Substitutions in a minibinder against an Actinomycetota protein

The starting design is a 75-residue minibinder that sets a helix and a strand against its target, a virulence factor domain-containing protein from Actinomycetota.

Target sequence: MSRRRTAELVVIWWRDIPAQVNAQLGRERHQIVLPERFQRAIDRAKRKAGITTAAADVAQWRRRSRPLTGDPAEAAAGEARRLEELYDRSRLARIAANGGHDPAGAESPHDTAPAASSPTPPSPEEIP

Starting design: ELESLLELIELIAERLLELFFPDDDDDDDDDDYYYFFIRLTMIFGGRRFDLYVYLWSLGGRPTYRVVIEERRRRQ

On the binder's helix, I12, R15 and L16 gather around target V58, while L19 meets target W61 and F20 meets target I12 and R63. The binder's first strand hydrogen-bonds to target Q20 and N22, and its F36, I38 and L40 cover a largely hydrophobic surface that includes target V10, I12, V58 and W61. All structures and binding outcomes here are computed predictions, not laboratory measurements. Each variant alters the running best, initially the starting design.

Is predicted binding impaired by I to A at position 12 with D to E at position 26? Not at all; it is greatly enhanced, and both substitutions enter the running best. The helix isoleucine rests on target A54 and V58, whereas alanine keeps only A54. Loop position 26 has no steady target contact either way. A small side chain may let the helices sit together more comfortably, though neither substitution is tested alone.

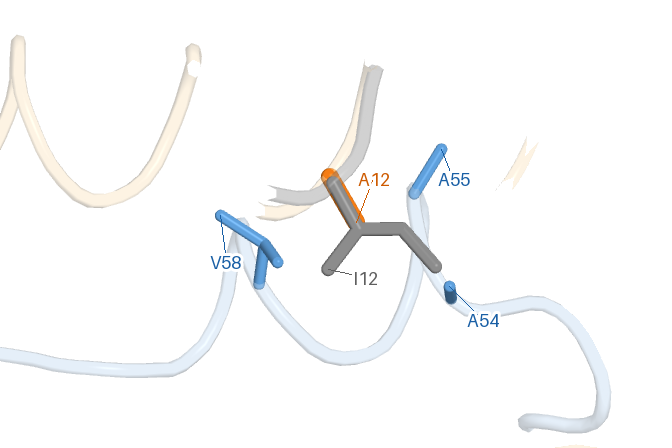
I to A at position 12, with the old side chain gray, the new one orange, and target A54, A55 and V58 blue. The close-ups each come from a single predicted structure, whose polar contacts are dashed; the discussion ignores those that don't recur across predictions.

In predicted binding, is F to K at position 36 with I to L at position 38 an improvement or a regression? A large regression. On the strand, F36 covers target V10, I12, N22 and R63, but lysine reaches only Q31, and binder Y34 and Y35 lose their contacts too. Leucine meets target W61 as isoleucine does. Losing the ring over a hydrophobic patch is the likelier cause, although the substitutions are not separated.

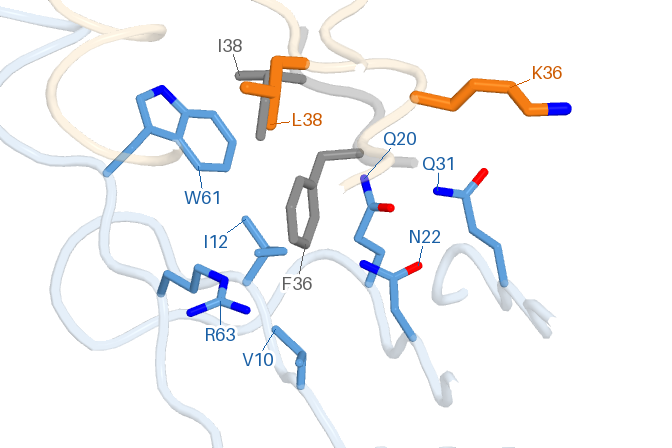
F to K at position 36 and I to L at position 38, with target V10, I12, N22, Q31, W61 and R63.

Would A to I at position 12, D to Y at 32, F to H at 37 and R to H at 48 strengthen the modelled grip? No, they weaken it greatly. Binder I12 still meets target A54, and Y32 only grazes target Q24. H37 keeps the backbone hydrogen bond to target Q20 and adds V33, while H48 removes a like-charge pairing with target R47. These contacts do not explain the loss, though restored bulk at position 12 may contribute.

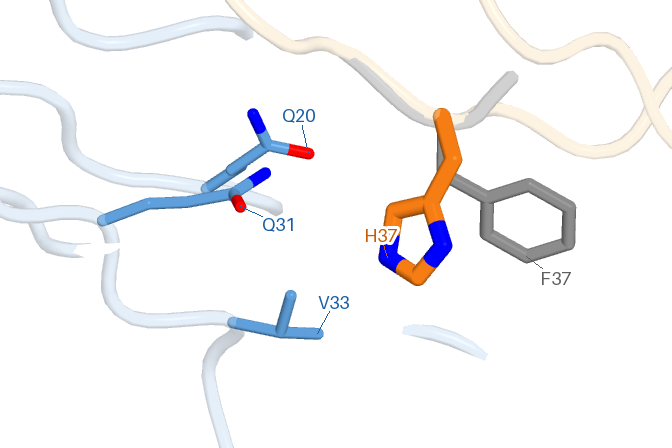
F to H at position 37 near target Q20, Q31 and V33, with the old binder laid onto the new pose.

Do R to V at position 15, D to Y at 32, Y to Q at 33 and I to F at 38 weaken the predicted interaction? Yes, severely. Binder V15 settles against target V58, F38 adds target I12 to W61, and position 32 remains marginal. Position 33 trades packing against target R29 for a backbone hydrogen bond to Q24. No single cause stands out, and new contacts evidently need not mean a better fit.

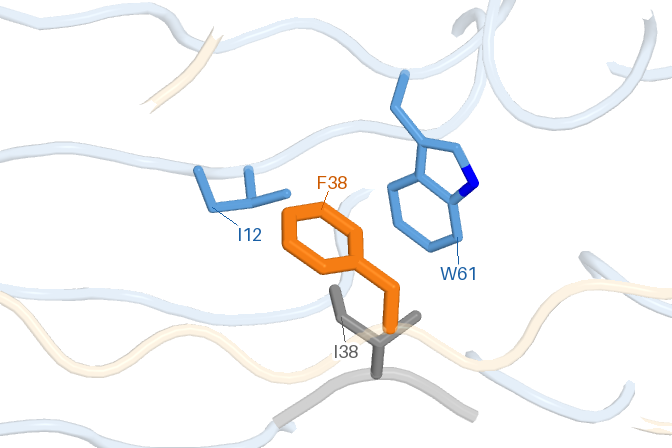
I to F at position 38, with target I12 and W61.

Could L to F at position 40 give the binder a tighter predicted hold? No, a far looser one. This strand leucine nestles among target D57, V58 and W61, and with phenylalanine the binder cannot be placed reliably. Both side chains are hydrophobic, so the site probably selects for size and shape as well.

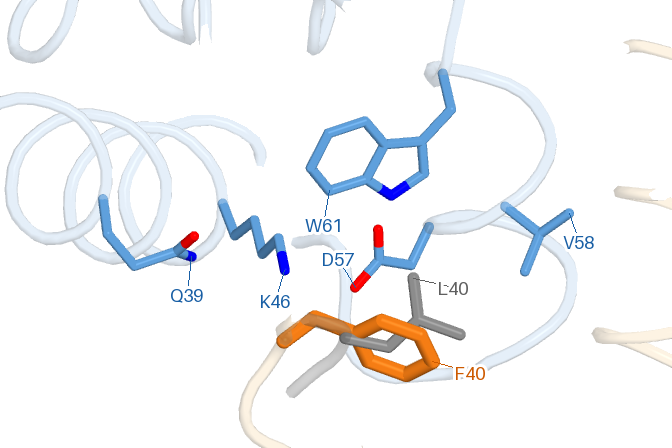
L to F at position 40, with target Q39, K46, D57, V58 and W61.

Is the variant with F to R at position 20 and Y to N at position 34 worth pursuing for binding? No, it is predicted to bind far worse. Binder F20 lies against target I12, W61 and R63, and Y34 against target Q24; the variant has no dependable pose. A positive charge beside target R63 and hydrophobic groups may be costly, but the lost tyrosine could also matter.

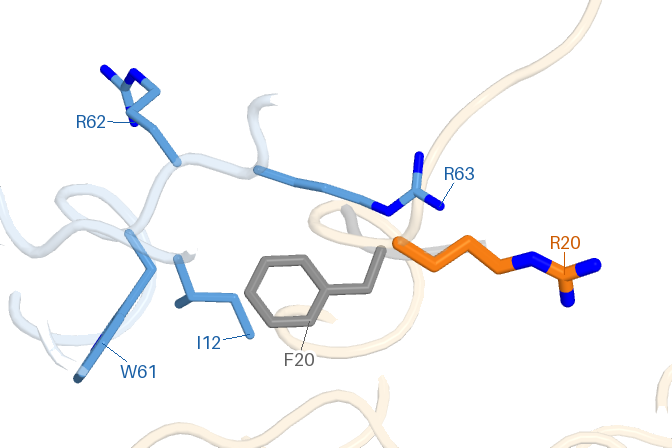
F to R at position 20 near target I12, W61, R62 and R63, with the variant laid onto the earlier pose.

Is predicted binding impaired by L to A at position 16, Y to W at 35, F to H at 37 and L to Q at 40? Yes, heavily. Beforehand, both leucines touch target V58, while binder Y35 and F37 make backbone hydrogen bonds to target N22 and Q20. Afterward, no convincing arrangement emerges. Stripping hydrophobic cover from target V58 is a plausible cause, though not an isolated one.

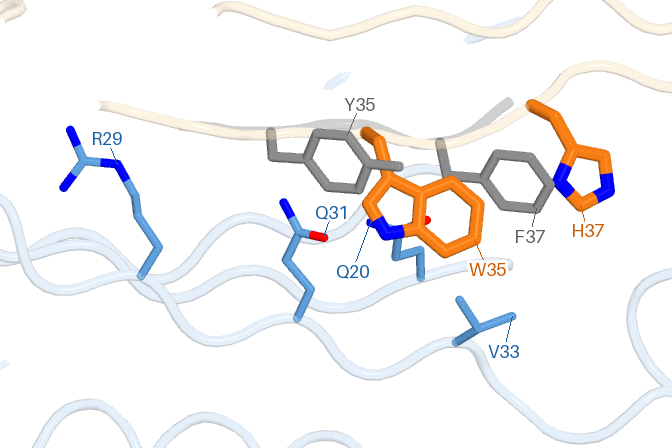
Y to W at position 35 and F to H at position 37, with target Q20, R29, Q31 and V33.

Is L to I at position 16 with D to E at position 31 an improvement or a regression in computed binding? A large regression. Isoleucine retains target V58 and adds W61, but the binder shifts and its F20 leaves target R63. In the loop, E31 lacks the salt bridge that D31 makes with target R27. Either the altered branching or the lost charge pair could be responsible.

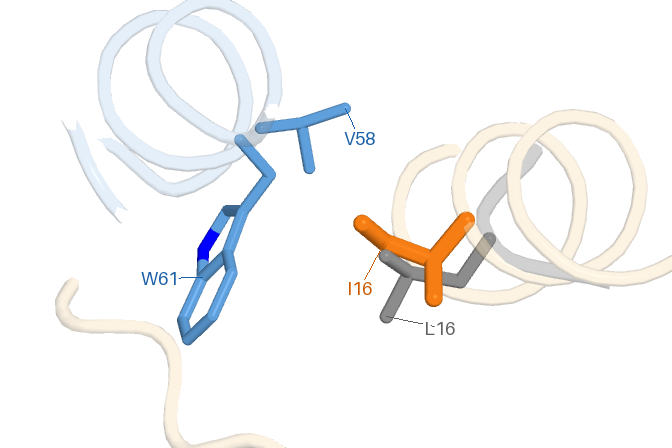
L to I at position 16 near target V58 and W61, with the old binder laid onto the new pose.

Would R to K at position 15 with F to Q at position 36 strengthen the predicted grip? No, it weakens. Lysine rests on target V58, which arginine only brushes. Glutamine leaves the ring's site at target V10 and I12 for Q31 and V33, the pose moves, and binder Y34 and Y35 lose their contacts. The resemblance to the K36 variant suggests that a ring here steadies the neighboring strand.

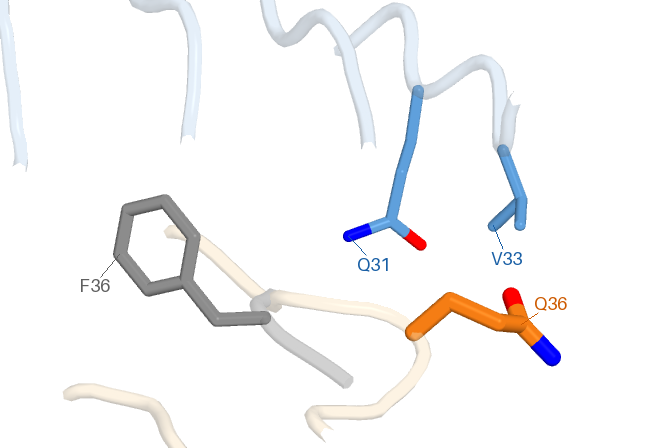
F to Q at position 36 near target Q31 and V33, with the old binder laid onto the new pose.

Does R to W at position 15 weaken the modelled interaction? Yes, sharply. Arginine skims target A55 and V58, whereas tryptophan presses against V58. Meanwhile, the binder's strand loses its backbone hydrogen bonds to target N22 and Q20, and binder R39 leaves target Q39. The bulky ring seems to gain local packing at the strand's expense.

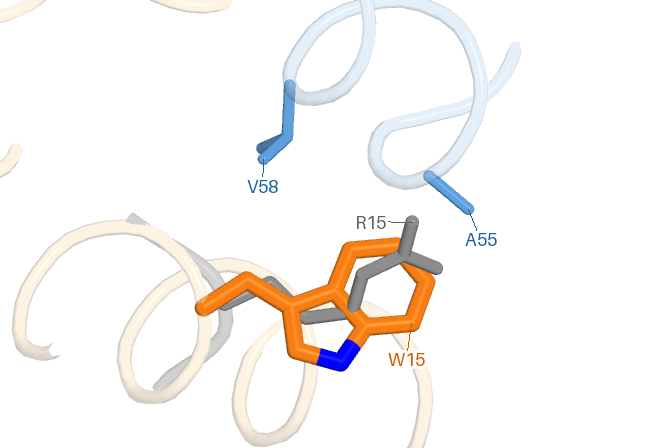
R to W at position 15, with target A55 and V58.

Could L to T at position 16 tighten the predicted hold? No, it loosens it. Leucine sits against target V58, which the shorter, more polar threonine hardly reaches. Binder D28 gains a salt bridge to target R5, and T41 a hydrogen bond to target K46, but these apparently cannot replace the hydrophobic contact.

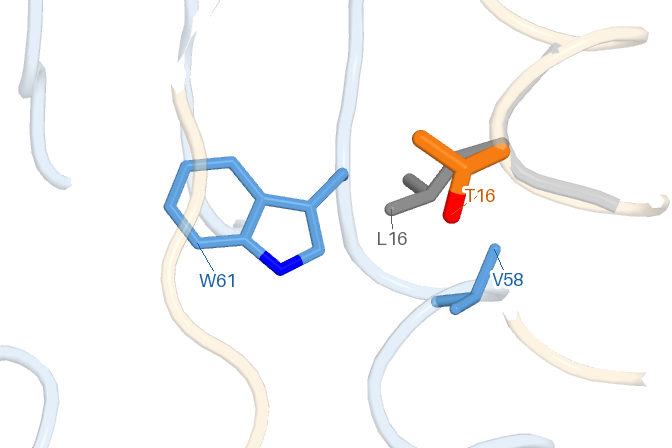
L to T at position 16, with target V58 and W61.

Is I to R at position 38 worth pursuing? No, it is expected to bind far worse. Arginine retains target W61 and adds A19, but the binder moves: F37 loses its backbone hydrogen bond to target Q20, and L40 parts from target V58. A long, charged side chain probably fits poorly on this hydrophobic face of the strand.

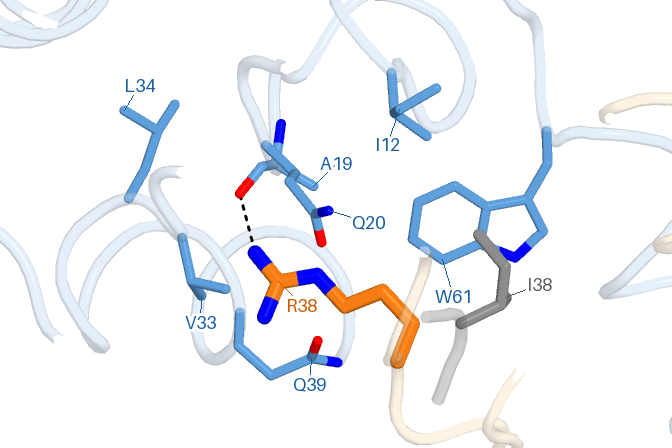
I to R at position 38, with target residues including I12, A19, Q20 and W61.

Is computed binding impaired by F to D at position 20? Yes, greatly. Phenylalanine contacts target I12, W61 and R63, while aspartate leaves the binder without a trustworthy pose. With arginine also faring badly in an earlier pair, this site appears to prefer a hydrophobic side chain to either charge.

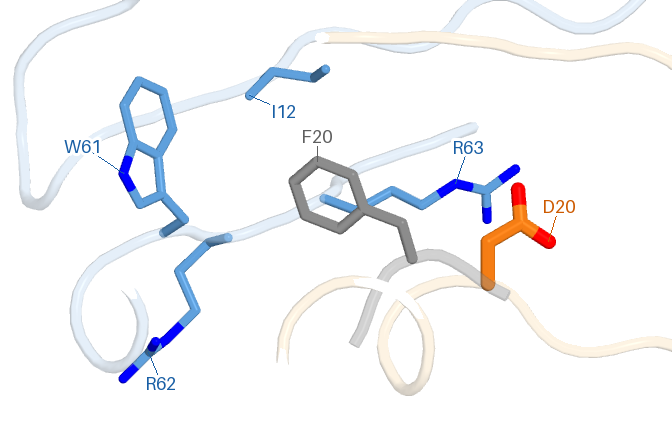
F to D at position 20 near target I12, W61, R62 and R63, with the variant laid onto the earlier pose.

For predicted binding, is L to V at position 16 an improvement or a regression? A regression. Valine still meets target V58, but the pose changes, and binder T41 gains a hydrogen bond to target K46. Valine, threonine and isoleucine all branch next to the backbone, which may suit this helix position less well than leucine's shape.

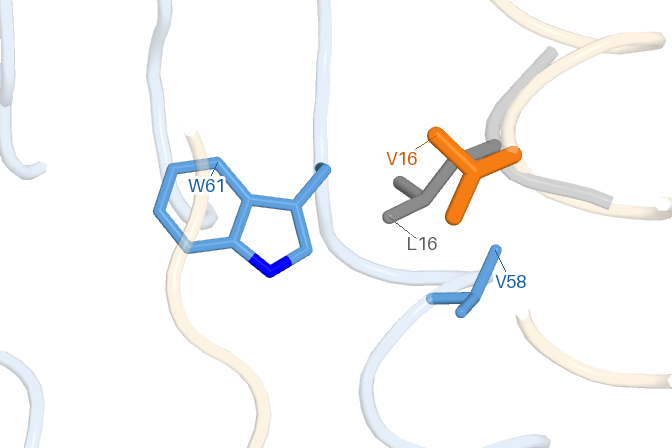
L to V at position 16, with target V58 and W61.

Would Y to E at position 35 strengthen the modelled grip? Yes, it does, and E35 joins the running best. Tyrosine leans on target Q31 and makes a backbone hydrogen bond to N22. Glutamate keeps that bond, adds one to target Q20 and forms a salt bridge with target R29, while binder Y33 gains a backbone hydrogen bond to target Q24. Complementary charge probably helps seat the strand.

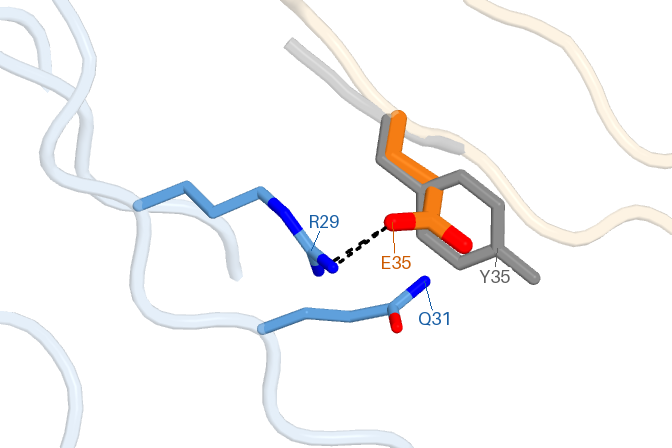
Y to E at position 35, with target R29 and Q31.

Do A to M at position 12, R to L at 15, I to Y at 43 and R to W at 48 weaken the predicted interaction? Yes, drastically. In the running best, A12 lightly touches target A54 and V58, R15 meets target V58, I43 pairs with target T52, and R48 lies near target R47. The variant has no reliable placement, so crowding by bulkier side chains is only a guess.

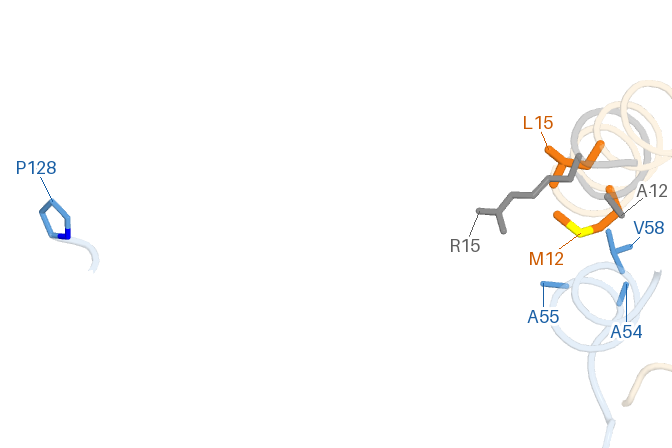
A to M at position 12 and R to L at position 15, with target A54, A55, V58 and P128.

Could D to E at position 28 give a tighter computed hold? No, the hold stays similar, and the running best is unchanged. Neither loop residue contacts the target steadily, so lengthening the side chain while keeping its charge plausibly matters little. A new hydrogen bond from binder T41 to target K46 brings no evident benefit.

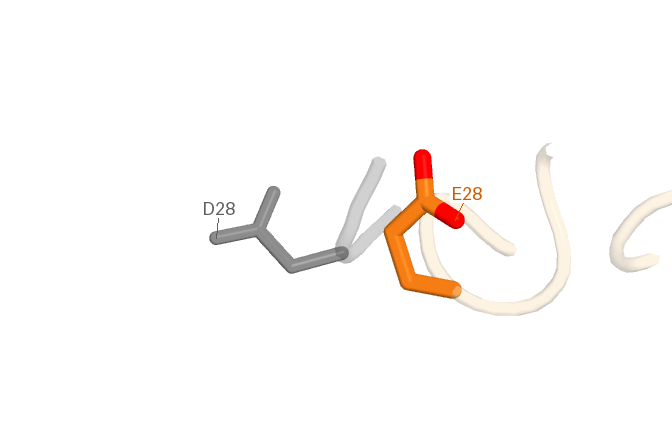
D to E at position 28, with no target residue close enough to draw.

Is the variant with E to R at position 35, R to K at 39, L to Q at 40 and I to V at 43 worth pursuing? No, it is predicted to bind far worse. Beforehand, binder E35 pairs with target R29, R39 meets target Q39 and K46, L40 covers target D57 and V58, and I43 meets target T52. The variant's pose is uncertain. Charge reversal at 35 and polarity at 40 are reasonable suspects, neither tested alone.

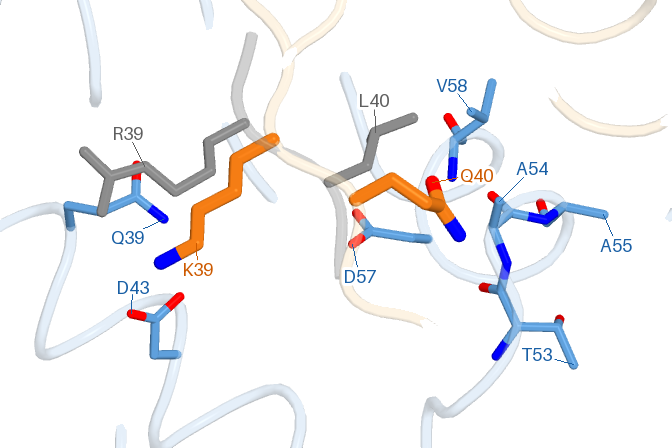
R to K at position 39 and L to Q at position 40 near target Q39, D43, D57 and V58, with the variant laid onto the earlier pose.

Is predicted binding impaired by F to L at position 20, F to Y at 36, I to D at 43 and D to R at 50? Not at all; it is enhanced, and all four enter the running best. Binder L20 gives up the ring's packing but keeps a backbone hydrogen bond to target R63. Y36 loses target V10, retains I12 and N22, and hydrogen-bonds to R63. Binder D43 preserves the backbone pairing with target T52, and R50, on the second strand, makes a new salt bridge with target D43. The added polar contacts may explain the gain, but no substitution can be credited alone.

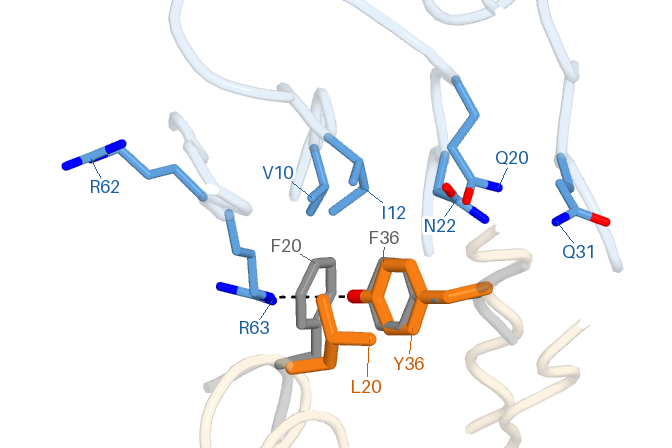
F to Y at position 36 and F to L at position 20, with target residues including V10, I12, N22 and R63.

This last variant is the best overall, with a confidently modelled interface and far better predicted binding than the start. It carries the new residues A12, L20, E26, E35, Y36, D43 and R50.

Final design: ELESLLELIELAAERLLELLFPDDDEDDDDDDYYEYFIRLTMDFGGRRFRLYVYLWSLGGRPTYRVVIEERRRRQ

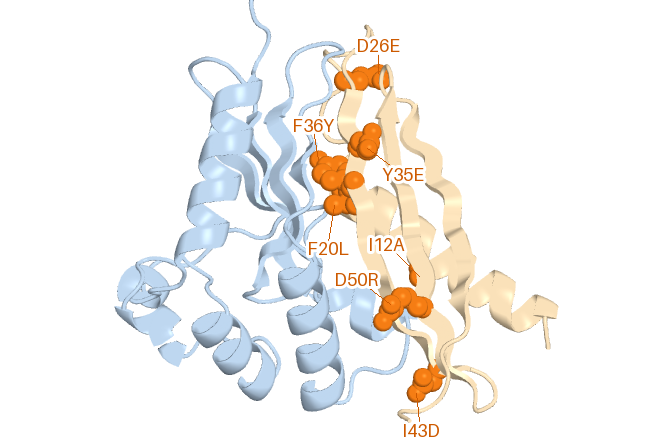
The final complex, with the target pale blue, the binder pale orange and side chains that differ from the start as orange spheres.

The predictions favor a binder whose strand hydrogen-bonds to target Q20, N22 and T52 while covering the hydrophobic surface around target I12, V58 and W61. On that strand they favor an aromatic ring at 36, isoleucine at 38 and leucine at 40. On the helix they favor leucine at 16, a hydrophobic residue at 20 and probably a small one at 12. Around this core, glutamate at 35 suits target R29, and arginine at 50 may help by pairing with target D43.

The same predictions argue against charge at binder positions 20 and 38, large rings at 15 and 40, branching next to the backbone at 16, and flexible polar side chains at 36. They also discourage gaining a local contact at the cost of the strand's backbone hydrogen bonds.